Researcher: Which surface does this 92-residue minibinder cover on its target, small ribosomal subunit protein bS6 from Alphaproteobacteria?

Target: MYYENVFIFSGQLSQKSADDKLEESLEVIKKSGGKILKKESWGLRDLAYKIKKNSKGYYYMINCECKSSAFEEFHTKVKQDLSFLRFLNIKIKEVNKEASMLSESSEK

Starting binder: QLELAKRFEPDMVIIAGEQVRRNIEYDLREGPEKDSPELERLLSELEAALAVYKRTGSPVAAVRIMRAVKEYSRKFKVEFFPSGPIEEFLNQ

Computed backbone of the complex, before any changes:
Amino acid sequence: MYYENVFIFSGQLSQKSADDKLEESLEVIKKSGGKILKKESWGLRDLAYKIKKNSKGYYYMINCECKSSAFEEFHTKVKQDLSFLRFLNIKIKEVNKEASMLSESSEK
Amino acid sequence: QLELAKRFEPDMVIIAGEQVRRNIEYDLREGPEKDSPELERLLSELEAALAVYKRTGSPVAAVRIMRAVKEYSRKFKVEFFPSGPIEEFLNQ
């Protein structure tokens, strides 16, 4: 099944640390047998209100083919990790070939 | 409902709404029922609510988006796993 996943990490991280956090999250999906199909960085963005005392967050979007059980760890991370601000995943019918509305780049 | 919606992350509301919109458009194009009144109603409501929300940021429009997302997810068994206030909205 195909999923779109959005991750928001603390804007207090360096770009390198935010990228490392994304790679950790991708490893969770891969260890569950998932495949990463698309990865986009949406950049360091202002938040509409503070989340865990952060006014900015690093946004990432990934499309994957996996089982929904792969995402259970992210619910725990949002509750326990101060740098893991938000996530969202949703089942999708097809992978969008065009750049996402918030994308800094349209890499595939 | 409205107080909770004031805490929704606007970007997440838009992302969820737009992806469900794309899913419904796919279902109407490629699905077994090309004239499903329920999918057409959901699409119409979702498009209208998204337009208002992108223009105004209205919590009322955000509730309309998330109700449409919830109804679609439940009826068509499309998984949706948000975090934070949107998760709270879905669990009531």
């Amino acid at each position: 099944m195909y999923y779109e996943n959005v991750f928001i990490f603390s804007g207090q991280l360096s770009q390198k640390s935010a990228d490392d956090k994304l790679e950790e999250s991708l490893e969770v999906i891969k260890k569950s047998g998932g495949k990463i199909l698309k990865k986009e960085s949406w950049g360091l963005r202002d938040l509409a209100y503070k989340i865990k005392k952060n006014s900015k967050g690093y946004y990432y979007m990934i499309n994957c083919e996996c089982k929904s059980s792969a995402f259970e760890e992210f619910h725990t991370k949002v509750k326990q990790d101060l740098s893991f601000l938000r996530f969202l995943n949703i089942k999708i019918k097809e992978v969008n070939k065009e750049a996402s509305m918030l994308s800094e780049s349209s890499e595939k | 409902q409205l107080e909770l919606a004031k805490r929704f992350e606007p970007d997440m509301v838009i992302i969820a709404g737009e992806q469900v919109r794309r899913n419904i458009e796919y279902d109407l194009r490629e699905g077994p029922e090309k004239d499903s009144p329920e999918l057409e109603r959901l699409l119409s409501e979702l498009e209208a609510a998204l337009a208002v929300y992108k223009r105004t940021g209205s919590p009322v429009a955000a509730v309309r988006i998330m109700r449409a997302v919830k109804e679609y997810s439940r009826k068509f068994k499309v998984e949706f796993f948000p975090s934070g206030p949107i998760e709270e909205f879905l669990n009531q």

Modeller: It covers a sheet face with a hydrophobic patch around target Val6, Ile8, Trp42 and Leu88. The binder's second helix lies across it, while a short binder strand pairs with the sheet's edge. All structures and binding outcomes here are computed estimates, with no measurement behind them.

Researcher: The starting binder is our reference until a mutant surpasses it. What about changing its glutamate 79 to lysine and glutamate 87 to aspartate?

Modeller: Glu79 hydrogen-bonds to target Tyr3 and Ser68, while Glu87 grazes target His75. Predicted affinity is lower. Lys79 keeps only the backbone pairing with target Lys91, and Asp87 has no steady partner. The lost hydrogen bonds probably matter.

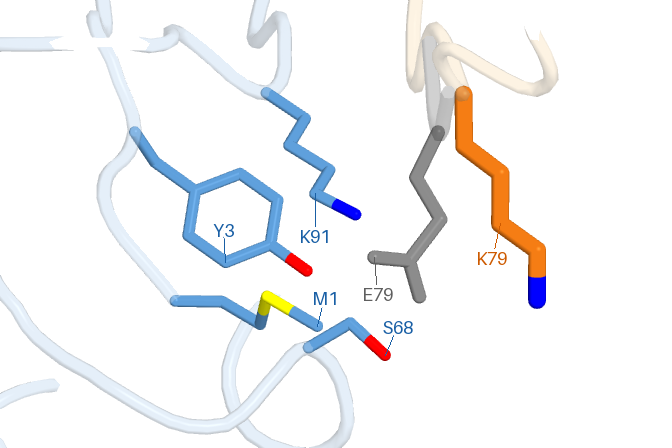
Glutamate 79 to lysine near target Tyr3 and Ser68, with the old side chain gray, the new one orange and target residues blue. Each close-up shows one of several predicted models, with close polar atoms joined by dashes; only those that persist from model to model count as bonds in the text.

Researcher: Arginine 7 to leucine, with alanine 16 to tryptophan?

Modeller: Arg7's backbone hydrogen-bonds to target Tyr49, and Ala16 lightly touches target Leu88 and Ile90. This mutant is far inferior by the score. No reliable bound arrangement emerges. Tryptophan may be too bulky there, though either substitution could be responsible.

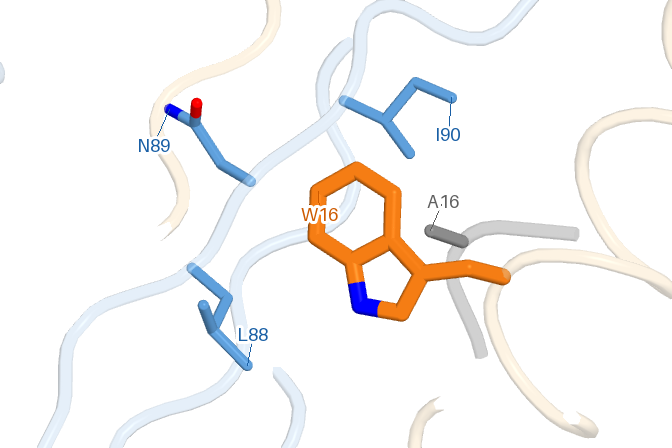
Alanine 16 to tryptophan beside target Leu88 and Ile90.

Researcher: Phenylalanine 8 to leucine and methionine 12 to serine?

Modeller: Phe8 brushes target Tyr49, while Met12 nestles among target Val6, Ile8, Phe87 and Leu88. Predicted affinity is lower. Leu8 keeps the light contact, but Ser12 only just reaches Leu88. A small polar side chain probably leaves the hydrophobic patch underfilled.

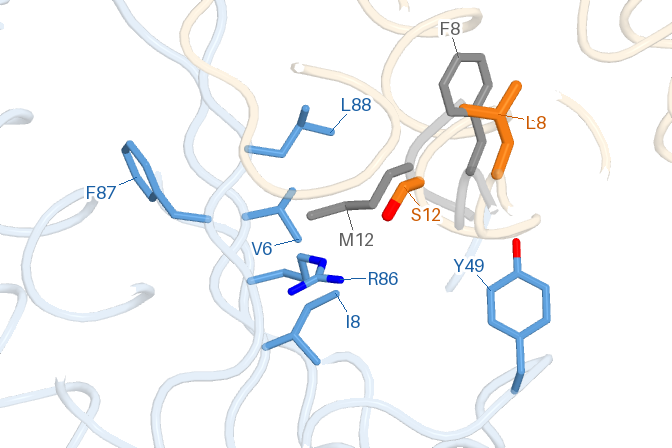
Methionine 12 to serine and phenylalanine 8 to leucine, with target Val6, Ile8, Tyr49 and Leu88.

Researcher: What if methionine 12 to serine accompanies glutamine 19 to glutamate?

Modeller: Met12 covers that patch, and Gln19 hydrogen-bonds to target Glu4 while resting against Ile90 and Ile92. Predicted affinity is much lower, with no dependable placement of the binder. The previous Ser12 mutant suffers less, suggesting that a negative charge facing Glu4 adds repulsion.

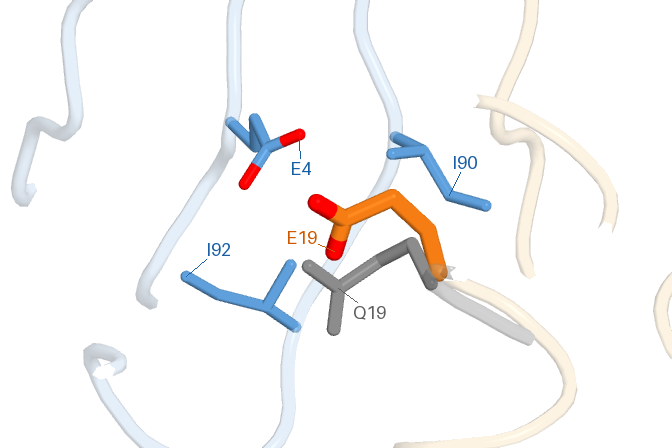
Glutamine 19 to glutamate, overlaid on the reference pose near target Glu4, Ile90 and Ile92.

Researcher: Asparagine 23 to phenylalanine, plus glutamate 87 to leucine?

Modeller: Asn23 hydrogen-bonds to the target backbone at Lys91 and Lys93, whereas Glu87 hardly meets target His75. By the score, the pair is far inferior. The binder's position becomes uncertain, plausibly because a phenyl ring cannot replace the amide's hydrogen bonds.

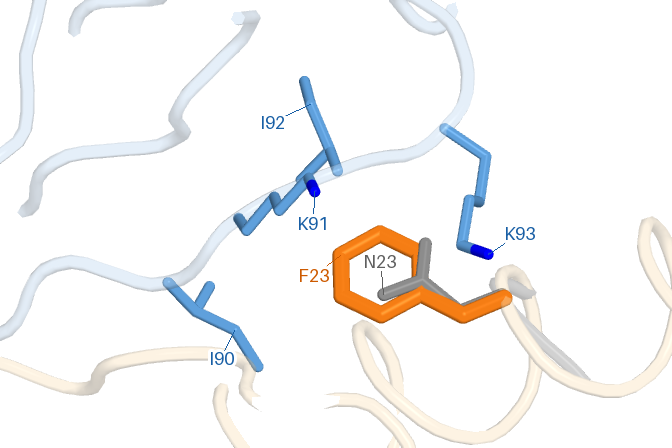
Asparagine 23 to phenylalanine, overlaid on the reference pose beside target Lys91 and Lys93.

Researcher: How do aspartate 11 to tyrosine and aspartate 27 to leucine fare?

Modeller: Asp11 hydrogen-bonds to target Tyr59, and Asp27 forms a salt bridge with target Lys93. Predicted affinity is much lower. Tyr11 hydrogen-bonds to target Arg45 and contacts Tyr59 and Leu102, but Leu27 meets Lys93 without pairing its charge, and binder Tyr26 loses target Glu94. Those losses may outweigh the gains.

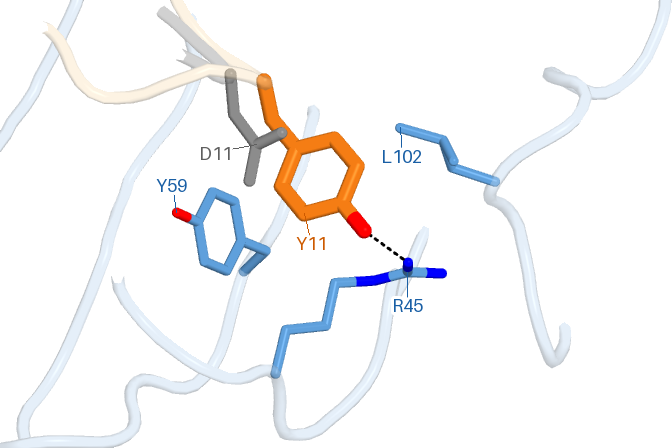
Aspartate 11 to tyrosine among target Arg45, Tyr59 and Leu102.

Researcher: Alanine 16 to threonine, with aspartate 27 to glutamate?

Modeller: Ala16 skims target Leu88 and Ile90, and Asp27 pairs with target Lys93. The mutant is inferior by the score. Glu27 preserves the salt bridge and Thr16 still skims Leu88, so the contacts offer no clear explanation.

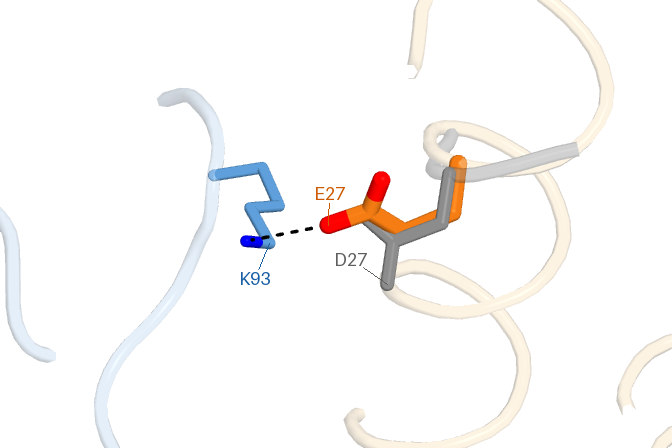
Aspartate 27 to glutamate beside target Lys93.

Researcher: Glutamate 18 to tyrosine and glutamate 79 to asparagine?

Modeller: Glu18 grazes target Met101, while Glu79 hydrogen-bonds to target Tyr3 and Ser68. Predicted affinity is lower. Tyr18 settles against Met101, and Asn79 keeps Tyr3 but loses Ser68. Both mutants at position 79 lose that bond, which may contribute.

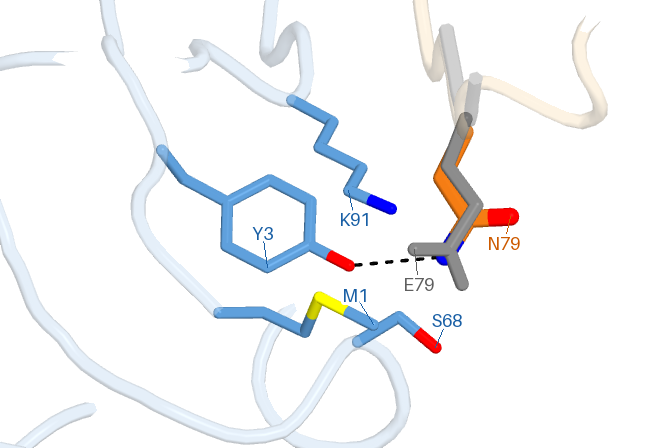
Glutamate 79 to asparagine near target Tyr3, Ser68 and Lys91.

Researcher: Isoleucine 15 to asparagine, together with aspartate 27 to tyrosine?

Modeller: Ile15 lies against target Val6, Trp42 and Leu102, and Asp27 bridges to target Lys93. This combination is far inferior by the score, and yields no trustworthy complex. Burying a polar amide and removing a charge pair could both hurt.

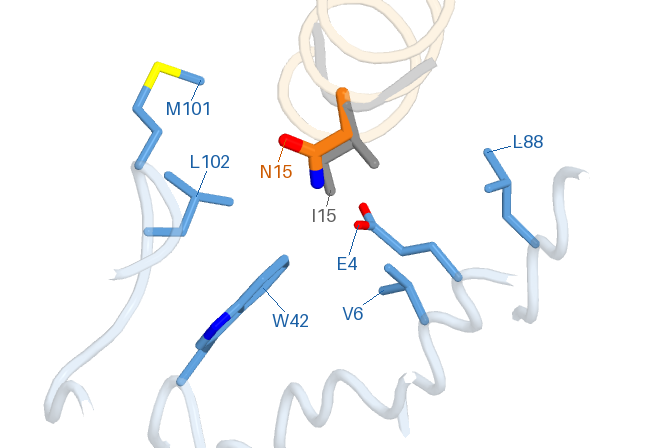
Isoleucine 15 to asparagine, overlaid on the reference pose near target Val6, Trp42 and Leu102.

Researcher: Arginine 22 to lysine and phenylalanine 81 to arginine?

Modeller: Arg22 brushes target Glu4 and Asn96. Phe81, on the binder's strand, contacts target Ser68 and Asn89. Predicted affinity is higher, making this the reference. Arg81 retains the backbone pairing with Asn89 and engages target His75 through packing and a backbone hydrogen bond. Lys22 makes only glancing contacts, so Arg81 seems the likelier contributor, although its effect is not isolated.

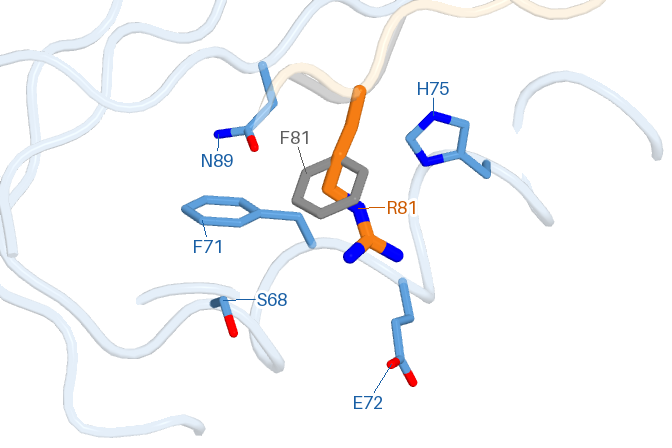
Phenylalanine 81 to arginine among target Ser68, His75 and Asn89.

Researcher: What about aspartate 11 to isoleucine with proline 82 to alanine?

Modeller: Here Asp11 hydrogen-bonds to target Tyr59 and touches Met101, while Pro82's backbone bonds to target His75. The mutant is superior by the score, and both substitutions carry forward. Ile11 fits against target Trp42, Arg45 and Tyr59, Ala82 makes only faint contacts, and binder Met12 gains target Arg86 and Phe87. A branched hydrocarbon may suit those aromatic rings better than aspartate does.

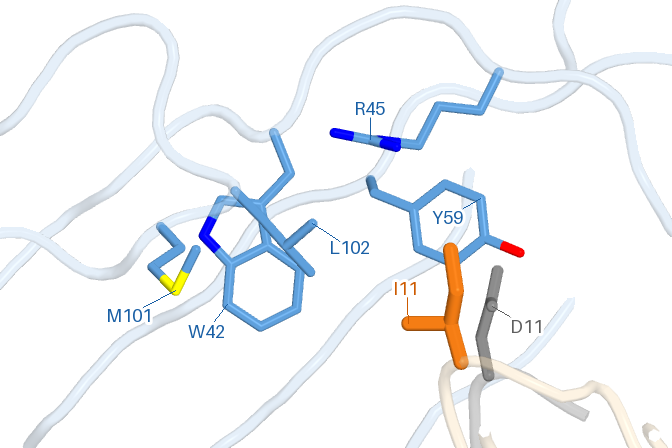
Aspartate 11 to isoleucine among target Trp42, Arg45 and Tyr59.

Researcher: Methionine 12 to leucine and isoleucine 15 to valine?

Modeller: Met12 now contacts target Val6, Ile8, Arg86, Phe87 and Leu88, and Ile15 contacts target Trp42 and Leu88. Predicted affinity is higher, so this becomes the reference. Leu12 retains Val6, Ile8 and Leu88, while Val15 keeps both partners and adds Val6. These neighbours, a helical turn apart, may fit the patch more snugly together.

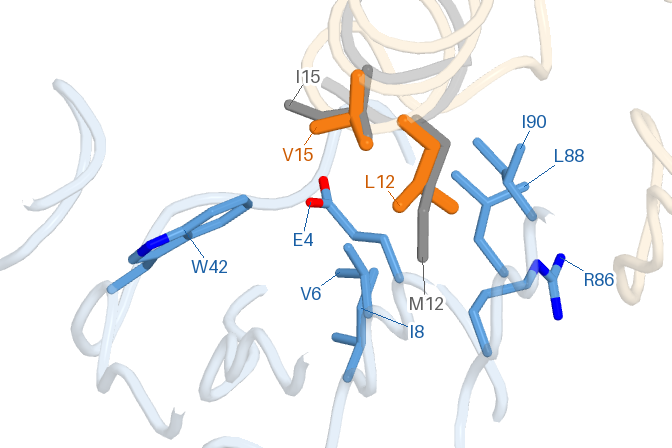
Methionine 12 to leucine and isoleucine 15 to valine, with target Val6, Ile8, Trp42 and Leu88.

Researcher: Glutamate 9 to methionine, plus tyrosine 72 to glutamate?

Modeller: Glu9, in a loop, touches target Leu47 and hydrogen-bonds to the backbone of Ala48. Tyr72 just reaches target Lys93. Predicted affinity is much lower. Met9 contacts target Leu47, Tyr49 and Ile51 but lacks the hydrogen bond, and Glu72 has no lasting target contact. The missing bond may matter, or the new charge may unsettle the binder's fourth helix.

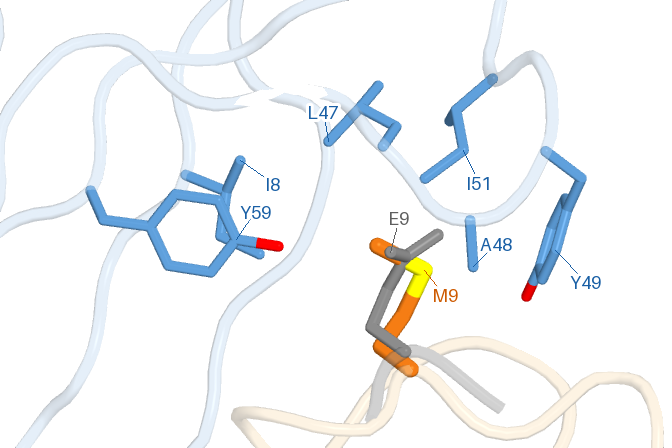
Glutamate 9 to methionine near target Leu47, Ala48, Tyr49 and Ile51.

Researcher: Alanine 51 to serine and phenylalanine 80 to isoleucine?

Modeller: Ala51 has no steady target partner, while Phe80 rests on target Leu88 and Ile90. The mutant is about level by the score, and the reference stays. Ser51 remains unengaged and Ile80 keeps only Ile90, suggesting that a smaller hydrophobic residue suffices.

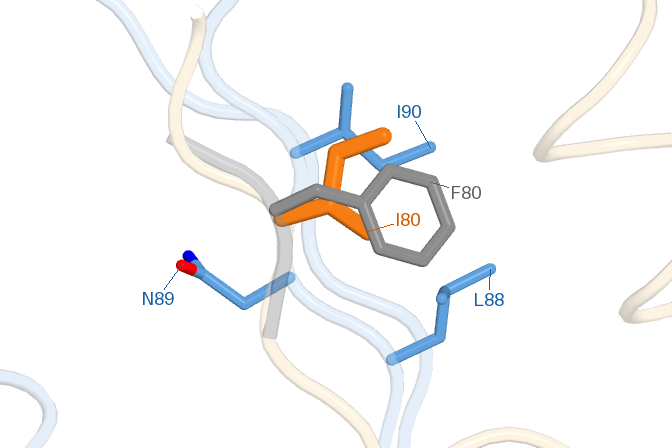
Phenylalanine 80 to isoleucine beside target Leu88 and Ile90.

Researcher: Isoleucine 11 to aspartate, with arginine 81 to lysine?

Modeller: Ile11 contacts target Trp42, Arg45 and Tyr59. Arg81 now lies against target Phe71 and Phe87 and hydrogen-bonds to Asn89. The result is inferior by the score. Asp11 gains a salt bridge with Arg45 but loses Trp42. Lys81 shifts to target His75, holding Asn89 only through the backbone. Lost aromatic contacts at either position could explain it.

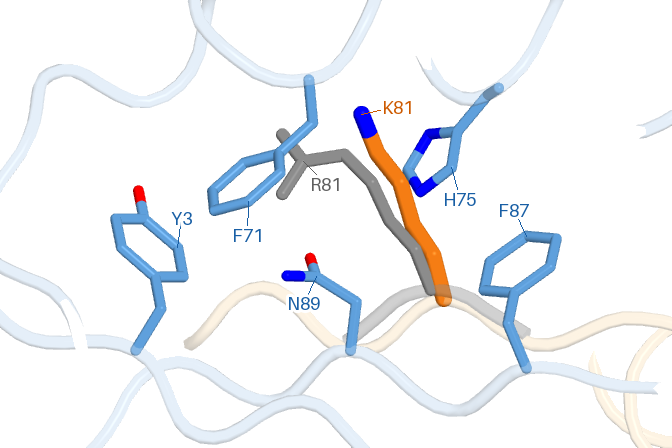
Arginine 81 to lysine among target Phe71, His75, Phe87 and Asn89.

Researcher: Isoleucine 11 to valine and tyrosine 26 to tryptophan?

Modeller: Ile11 has those same three partners, and Tyr26 leans on target Lys93 and Glu94. Predicted affinity is essentially unchanged, so neither substitution is kept. Val11 loses target Arg45 but holds Trp42 and Tyr59, and Trp26 keeps both partners. Similar chemistry apparently does the same job.

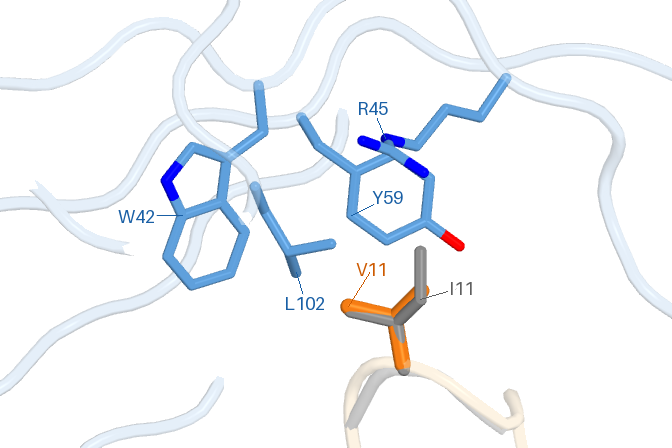
Isoleucine 11 to valine near target Trp42, Arg45 and Tyr59.

Researcher: Leucine 12 to phenylalanine, with glutamate 87 to glutamine?

Modeller: Leu12 covers target Val6, Ile8 and Leu88, and Glu87 grazes target His75. By the score, this roughly ties with the reference, which stands. Phe12 adds target Arg86 and Phe87, while Gln87 stays peripheral. Leucine probably fills the patch adequately already.

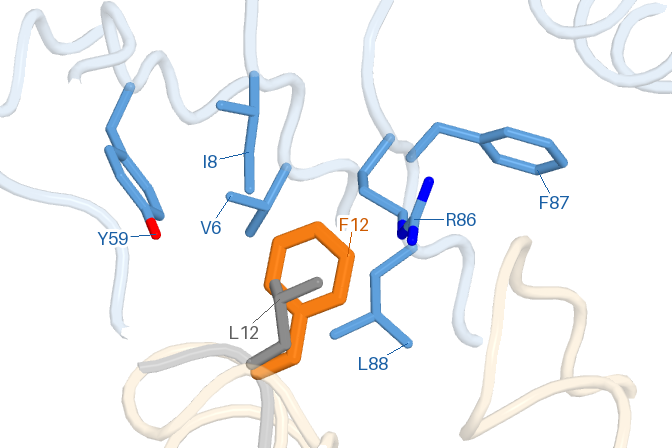
Leucine 12 to phenylalanine among target Val6, Ile8, Arg86, Phe87 and Leu88.

Researcher: Which design ranks highest overall?

Modeller: The binder carrying Ile11, Leu12, Val15, Lys22, Arg81 and Ala82, whose modelled interface is confident and whose predicted affinity is much higher than the starting binder's.

Sequence: QLELAKRFEPILVIVAGEQVRKNIEYDLREGPEKDSPELERLLSELEAALAVYKRTGSPVAAVRIMRAVKEYSRKFKVEFRASGPIEEFLNQ

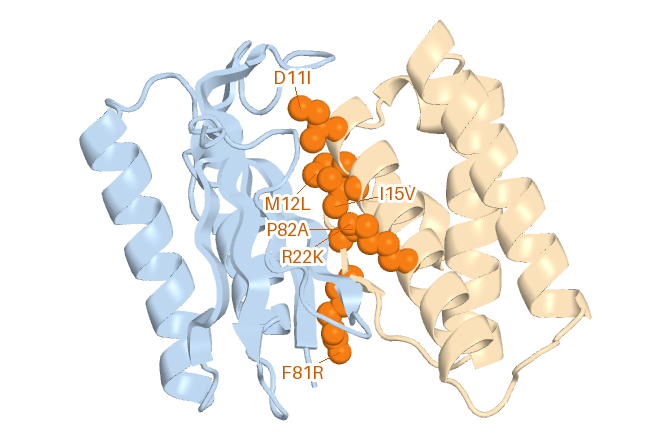
The whole final complex, with the target pale blue, the binder pale orange and side chains that differ from the start as orange spheres.

Researcher: What does this target want from a binder?

Modeller: The predictions favor a hydrophobic helix face over target Val6, Ile8, Trp42, Tyr59 and Leu88. On the binder, that means isoleucine or valine at 11, leucine or phenylalanine at 12, and valine at 15, with a small alanine at 16. Along the strand, they favor backbone pairing, glutamate at 79, a hydrophobic residue at 80 and arginine at 81.

Around that core, they favor matched polar partners: binder Glu9 and Asn23 for the target backbone, Gln19 for target Glu4, and Asp27 for target Lys93, beside an aromatic residue at binder position 26. Because the substitutions come in pairs, each preference is an inference. With that caution, the predictions argue against polar residues at binder positions 12 and 15, bulk at 16, negative charge at 19, and trading hydrogen bonds or salt bridges for hydrophobic contact alone.